# Reading a minibinder interface, mutant by mutant

The binder covers a surface made mostly of loops, where isoleucines, glycines and a proline lie among charged side chains. This surface belongs to the target, a bacterial dinitrogenase iron-molybdenum cofactor biosynthesis domain-containing protein. The 70-residue minibinder meets it chiefly through its third helix and the preceding loop. All structures and binding outcomes here are computed rather than measured.

Target sequence: MKILITLEKDHVAPRFDLTREVLIAENKGEKVRTVILPRSSPEELCSFILAENVDLVVCGGIEETYYQYLLWKKIRVIDRVIGPAKEVLKRVIENNLKEGEIVK

Starting binder: GRSTITLELNGEKKTVSVEVVREIAKSRGLSKEEAEKEAEELADAVSRNEPPRSPEAMEALWFLSTEVLQ

Backbone model:
């Protein structure tokens, strides 16, 4: 399972549409990398998500059109998450994260 | 409407005035009308113990939980 978490510094990014940096995790968190995008563009972020064969997106606030687009493409989305990216990733791997959660 | 917003963070209740939420929104570059709408949406969602739906209100919640009430 390939997981993408939107980043703002060391936290989940508050806005999907303003995201410039993402964390990508594979192999149950054993392979983790950070990718800096050329600009903040929700359309380009969605294209990147598809190109990377991401299975699960974890993000903060996301506009309905992009949320539904990702679901239409069979990509799971856990949105409206707040917290440190490392703790959020741990929760995802443990299958213990839901939308709207504030993680400390 | 509501004059305060109460969040539960790590088992503790934290309270902030809605005016603080509006002032933070204005400092982020929102108009007066946008700041009022965002603060109202956040207050409504919090009163129902639900995450707000809009990205703007989620951003407000993010600032409160990470920058203000930390």

Each mutant is compared with the baseline, the best design so far, and its mutations carry forward only if it becomes the new baseline. Mutations are always in the binder.

## The third helix and the loop before it

P52S+M58F changes binder Pro52, which grazes target Arg80, and Met58, which rests against target Gly61, Arg80 and Ile82. How should this mutant rank against the baseline in predicted binding?

Result: Far below it. The binder can no longer be placed reliably. A rigid ring may fit poorly where flexible methionine lies, but the loss of proline could also contribute.

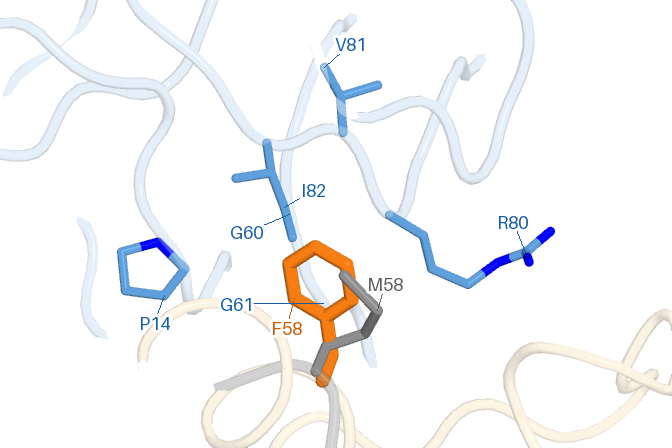
M58F, with the old side chain gray, the new one orange, and target Pro14, Gly60, Gly61, Arg80, Val81 and Ile82 blue. Only one of the repeated predictions is pictured each time, with dashes for its possible hydrogen bonds; the description keeps to bonds found in a majority of the models.

Binder Glu59 lies against target Arg15 and forms a salt bridge with it. In the model, does E59V tighten or loosen the complex?

Result: It loosens the complex greatly, leaving no dependable arrangement. Valine is short and uncharged, so losing the salt bridge is a likely cause.

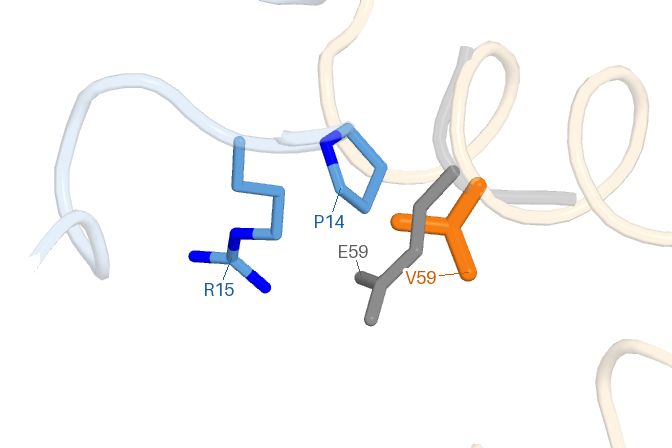
E59V beside target Pro14 and Arg15.

Binder Arg53 touches the similarly charged target Arg80, while binder Gln70 has no lasting contact. If the baseline acquires R53S+Q70D, which way does predicted binding move?

Result: Probably nowhere. Neither new residue steadily touches the target. Relief of charge repulsion may offset the lost packing, or both positions may matter little.

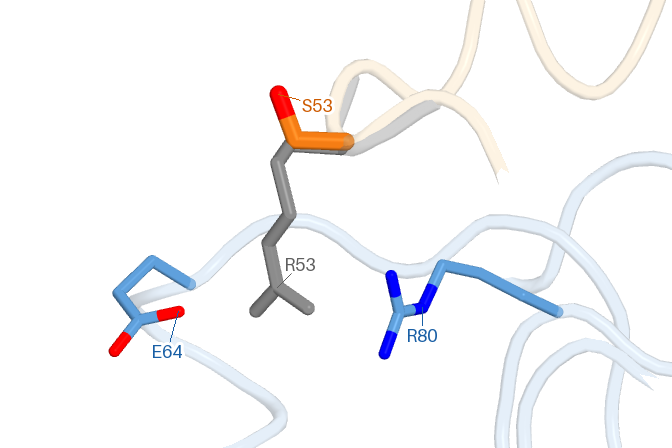
R53S with target Glu64 and Arg80.

M58W puts tryptophan where binder Met58 meets target Gly61, Arg80 and Ile82. Would swapping the baseline for this mutant improve predicted binding?

Result: No, it is a large setback, and the binding mode becomes uncertain. With no accompanying mutation, this suggests that the site cannot accommodate a broad aromatic side chain.

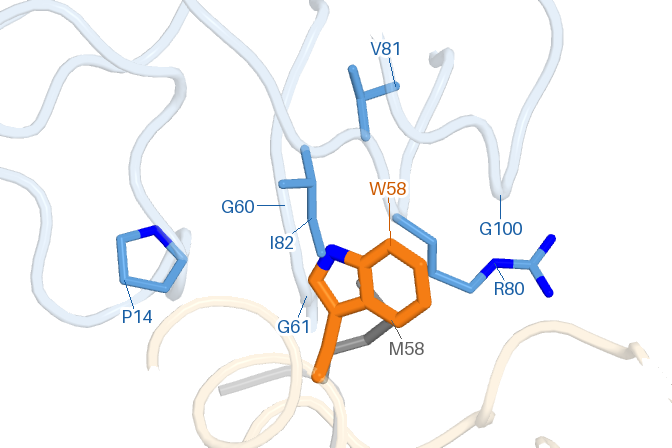
M58W among target residues including Gly61, Arg80 and Ile82.

P52S+P55V replaces binder Pro52, at the edge of target Arg80, and Pro55, which sits against target Arg15, Gly61, Ile62 and Glu63. Where should its predicted binding rank?

Result: Far below the baseline, with no trustworthy docking. Prolines restrict the backbone, so removing both may unsettle the entry to the helix, although neither mutation can be blamed alone.

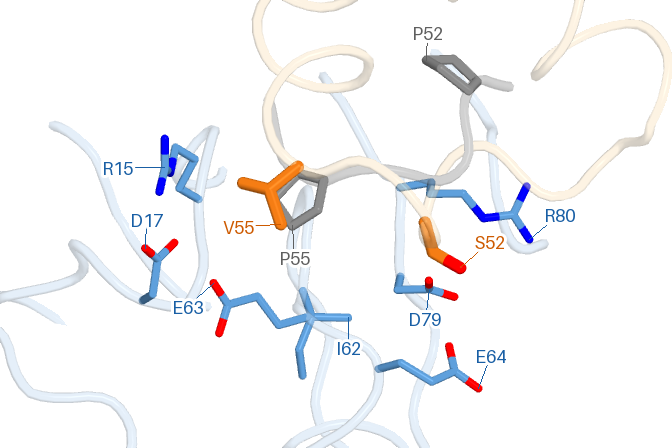
P52S+P55V with nearby target residues including Arg15, Ile62, Glu63 and Arg80.

## Along the helix face

E56R+T66V alters binder Glu56, which only brushes target Arg15, and Thr66, which lightly touches target His11 and Ile82. Does the modelled complex tighten or loosen?

Result: It tightens, and both mutations enter the baseline. Val66 now packs against target His11, while Arg56 still only brushes Arg15. Exchanging threonine's hydroxyl for a methyl plausibly suits the histidine ring, but the gain belongs to the pair.

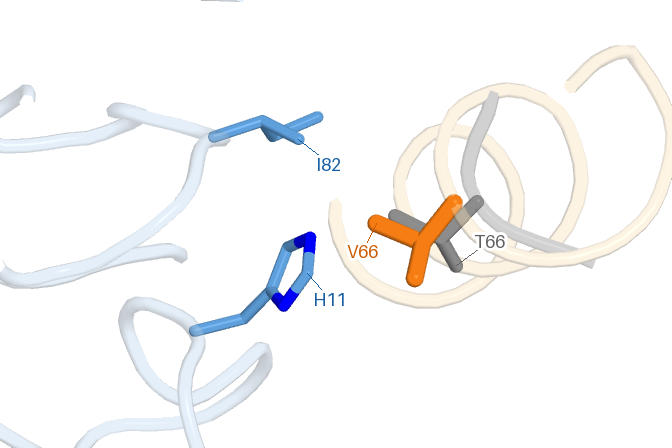
T66V beside target His11 and Ile82.

Binder Pro51 contacts target Arg80 and Gly100 and makes a backbone hydrogen bond to Arg80. Binder Val66 leans on target His11. With P51W+V66H, which way is binding expected to move?

Result: Sharply downward, most likely. The model finds no convincing placement. Either larger ring could crowd its site, and their effects cannot be separated.

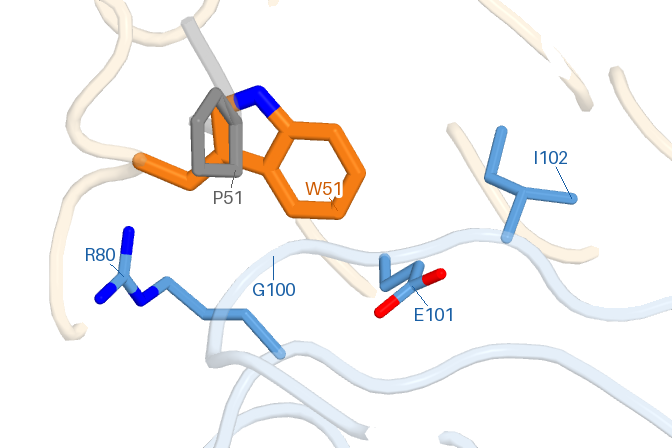
P51W near target Arg80, Gly100, Glu101 and Ile102.

P55W enlarges binder Pro55 where it meets target Arg15, Gly61, Ile62 and Glu63. Would adopting it improve predicted binding?

Result: No, it is a severe setback, with no well-defined complex. Tryptophan is probably too bulky for a position this close to the target loop.

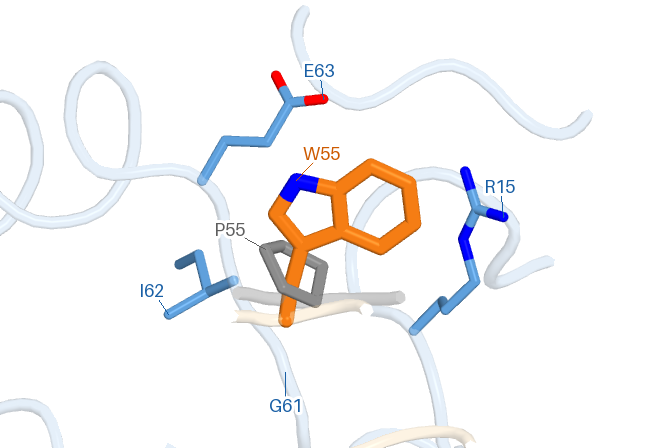
P55W against target Arg15, Gly61, Ile62 and Glu63.

P55K replaces the same proline, between target Arg15 and the Gly61 to Glu63 loop, with a flexible, positive side chain. How should it rank in predicted binding?

Result: Far below the baseline. Lys55 forms salt bridges with target Asp17 and Glu63, but loses Ile62 and brings its charge close to Arg15. Binder Pro51 also loses its hydrogen bond to target Arg80, and binder Glu59 its contact with target Pro14. The new salt bridges apparently cannot repay the repulsion and disturbed fit.

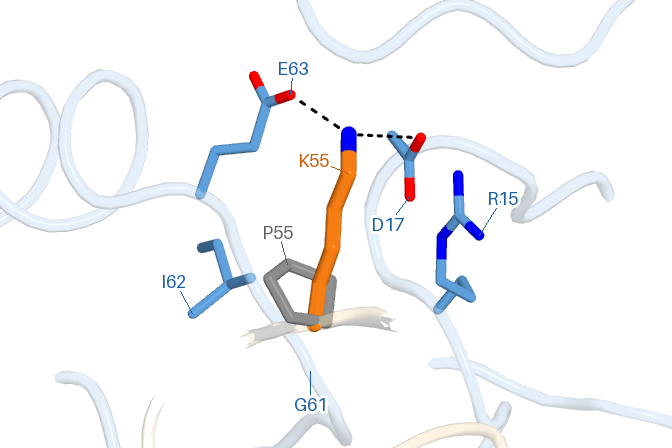
P55K with target Arg15, Asp17, Gly61, Ile62 and Glu63.

P55R+M58L changes binder Pro55 on that same patch, along with Met58 against target Gly61, Arg80 and Ile82. Does the computed complex become tighter or looser?

Result: Much looser, and its geometry is unresolved. Arginine may repel target Arg15, and branched leucine may fit less well than methionine. Either could account for the loss.

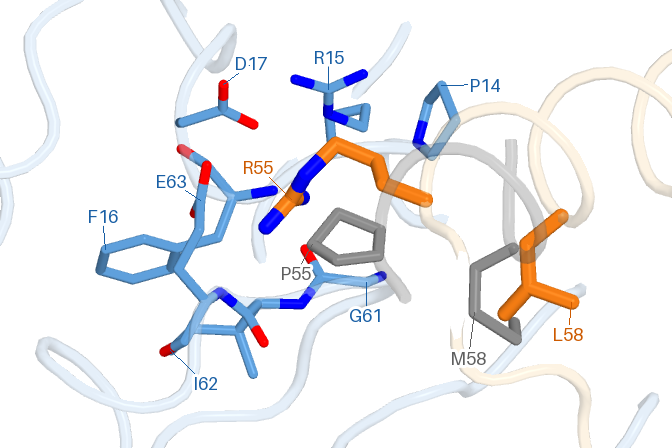
P55R+M58L laid onto the earlier design's pose, near target residues including Arg15, Gly61 and Glu63.

Binder Trp62 contacts target Glu8, His11, Pro14 and Ile82 and hydrogen-bonds to the backbone of Val12. If the baseline acquires W62I, where does predicted binding go?

Result: Steeply downward, with no reliable placement. Isoleucine is hydrophobic too, but lacks the broad ring and its hydrogen-bond donor, which probably anchor this part of the helix.

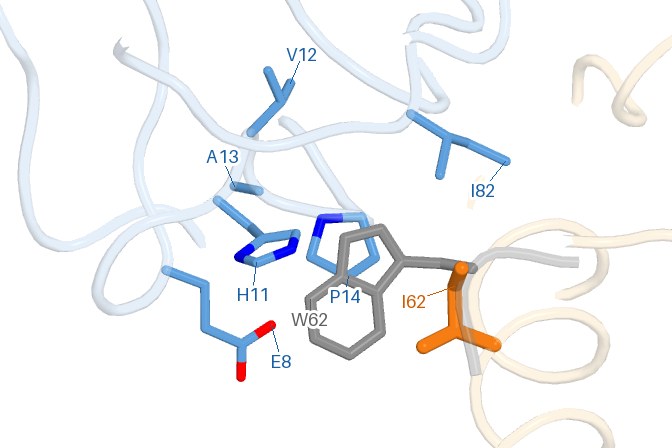
W62I among target Glu8, His11, Val12, Ala13, Pro14 and Ile82.

## Around target Ile82 and Ile102

Binder Ser65 makes only glancing contact with target Ile82 and Ile102. Would switching to S65V improve predicted binding?

Result: Yes, it is an improvement, and S65V joins the baseline. Val65 packs against both isoleucines, although binder Leu61 gives up its contact with Ile102. A small nonpolar side chain likely matches this hydrocarbon surface better than a hydroxyl does.

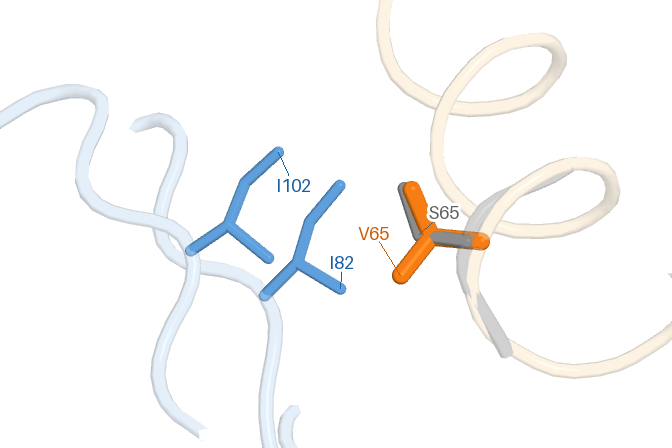
S65V beside target Ile82 and Ile102.

Binder Leu9, in the first strand, rests on target Ile102. How should L9Y rank against the baseline in predicted binding?

Result: About level, so leucine stays. Tyr9 also rests on Ile102, suggesting that an aromatic ring supplies similarly useful nonpolar surface.

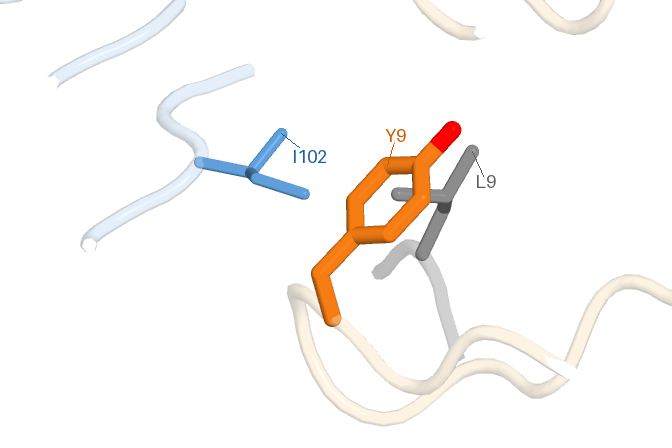
L9Y next to target Ile102.

M58Q puts a polar side chain of similar length where binder Met58 touches target Gly61, Arg80 and Ile82. Does it tighten or loosen the modelled complex?

Result: It loosens it greatly. Gln58 still touches Gly61 and Arg80 and adds a hydrogen bond to the Arg80 backbone, but loses Ile82. Nonpolar packing seems more valuable here than the added bond.

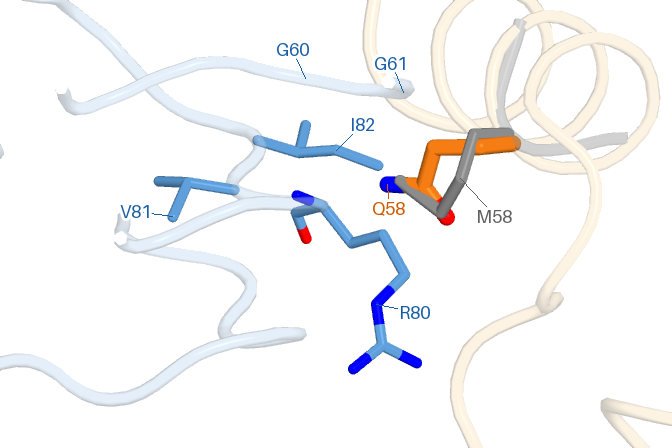
M58Q with target Gly60, Gly61, Arg80, Val81 and Ile82.

Binder Val65 covers target Ile82 and Ile102, and binder Val66 meets target His11. Which way would V65K+V66F move predicted binding?

Result: Far downward, and the binder's position becomes unclear. Lysine brings charge to a nonpolar patch and phenylalanine adds bulk, so either may be responsible.

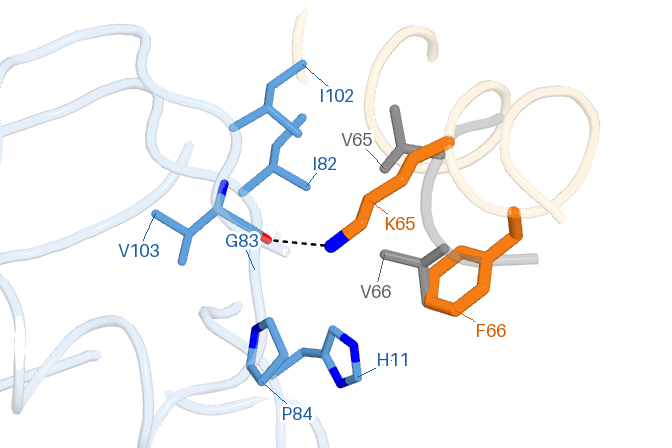
V65K+V66F near target residues including His11, Ile82 and Ile102.

L9E makes binder Leu9 acidic at its contact with target Ile102. Would this exchange improve predicted binding?

Result: No, it is a setback. Glu9 scarcely reaches Ile102, presumably because a carboxylate is a poorer partner for isoleucine than either leucine or tyrosine.

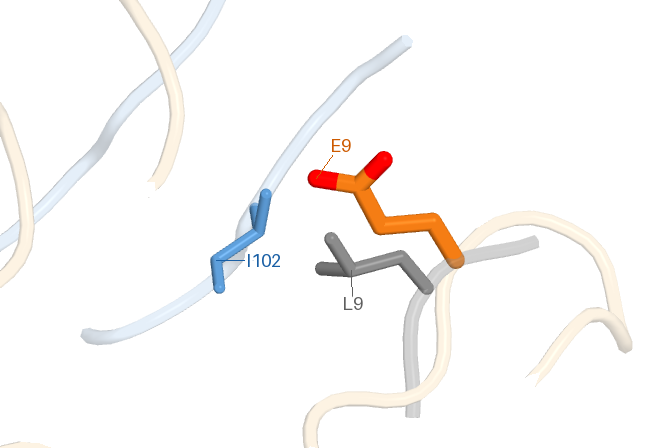
L9E next to target Ile102.

## The supporting helix and the target's Gly61 loop

Binder Glu38 lies in the second helix and has no persistent contact with the target. Where should E38V rank in predicted binding?

Result: Above the baseline, which it replaces. Val38 has no steady contact either, but the interface shifts. Binder Pro52 gains a backbone hydrogen bond to target Arg80, and binder Arg56 settles against target Arg15. Meanwhile, binder Pro55 and Glu59 lose their packing with target Arg15 and Pro14, respectively. The effect seems indirect, and the contacts do not reveal its cause.

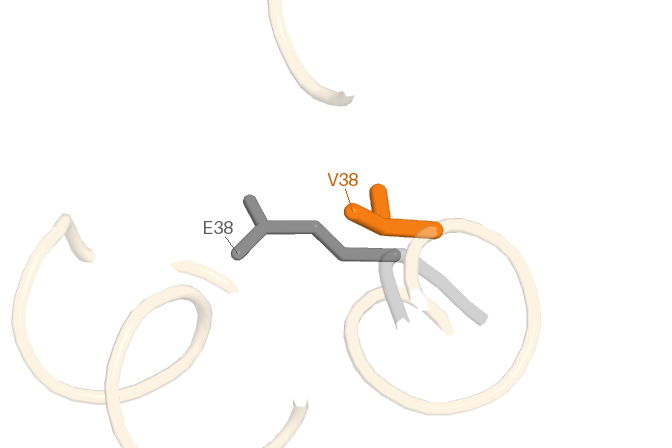
E38V, with no target residue close enough to draw.

M58Y introduces a phenol ring where binder Met58 lies against target Gly61, Arg80 and Ile82. Does the modelled complex tighten or loosen?

Result: It loosens greatly, and no credible arrangement emerges. Together with the other substitutions here, this suggests a site suited to a slender, flexible, nonpolar side chain.

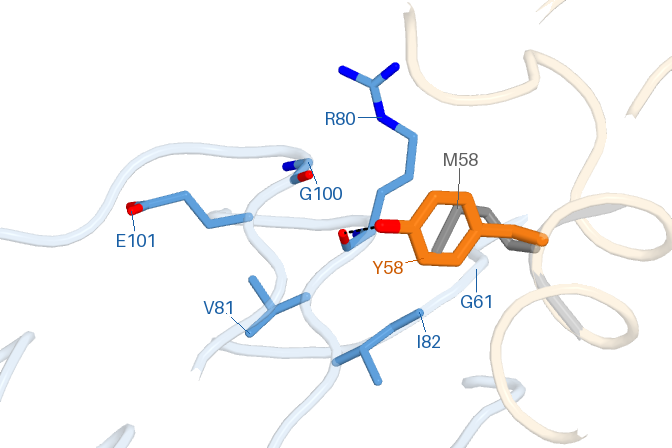
M58Y among target residues including Gly61, Arg80 and Ile82.

Binder Pro55 now contacts target Gly61, Ile62 and Glu63. If the baseline acquires P55I, which way does predicted binding move?

Result: It stays roughly flat, and proline is retained. Ile55 keeps those contacts, although binder Pro52 loses its hydrogen bond to target Arg80, and binder Arg56 and Met58 part from target Arg15 and Gly61, respectively. A modest nonpolar side chain thus seems acceptable. The earlier loss with valine may reflect the accompanying P52S or the different baseline.

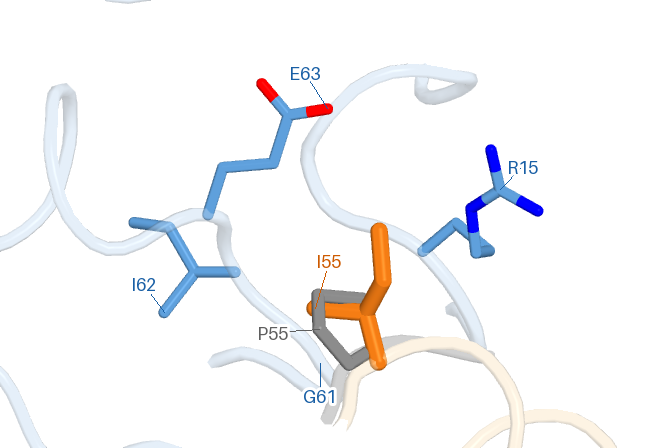
P55I with target Arg15, Gly61, Ile62 and Glu63.

## The interface as a whole

The best design carries E38V+E56R+S65V+T66V. Its predicted binding ranks far above the start, and its interface is modelled with confidence.

Final binder: GRSTITLELNGEKKTVSVEVVREIAKSRGLSKEEAEKVAEELADAVSRNEPPRSPRAMEALWFLVVEVLQ

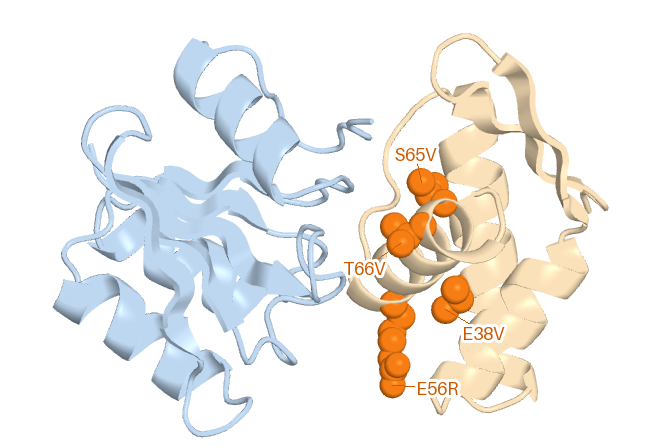
The final complex, with the target pale blue, the binder pale orange and side chains that differ from the start as orange spheres.

The predictions favor an interface carried by the binder's third helix. They prefer flexible, nonpolar Met58 against target Gly61, Arg80 and Ile82, acidic Glu59 paired with target Arg15, and Trp62 spanning target Pro14 and Ile82 while hydrogen-bonding to the Val12 backbone. Binder position 55 suits proline or isoleucine.

Around this center, they favor valine at binder position 65 over the target's isoleucines, and leucine or tyrosine at position 9 against target Ile102. Binder Arg56 and Val66 are favored as a pair, and Val38 helps from outside the interface. The binder's loop prolines are best retained beside target Arg80, though neither is tested alone.

The predictions argue against aromatic rings or glutamine at binder position 58, great bulk or positive charge at 55, an acid at 9, and trading Glu59 or Trp62 for smaller nonpolar residues. On this surface, a new salt bridge or hydrogen bond is not expected to help if it costs the existing packing.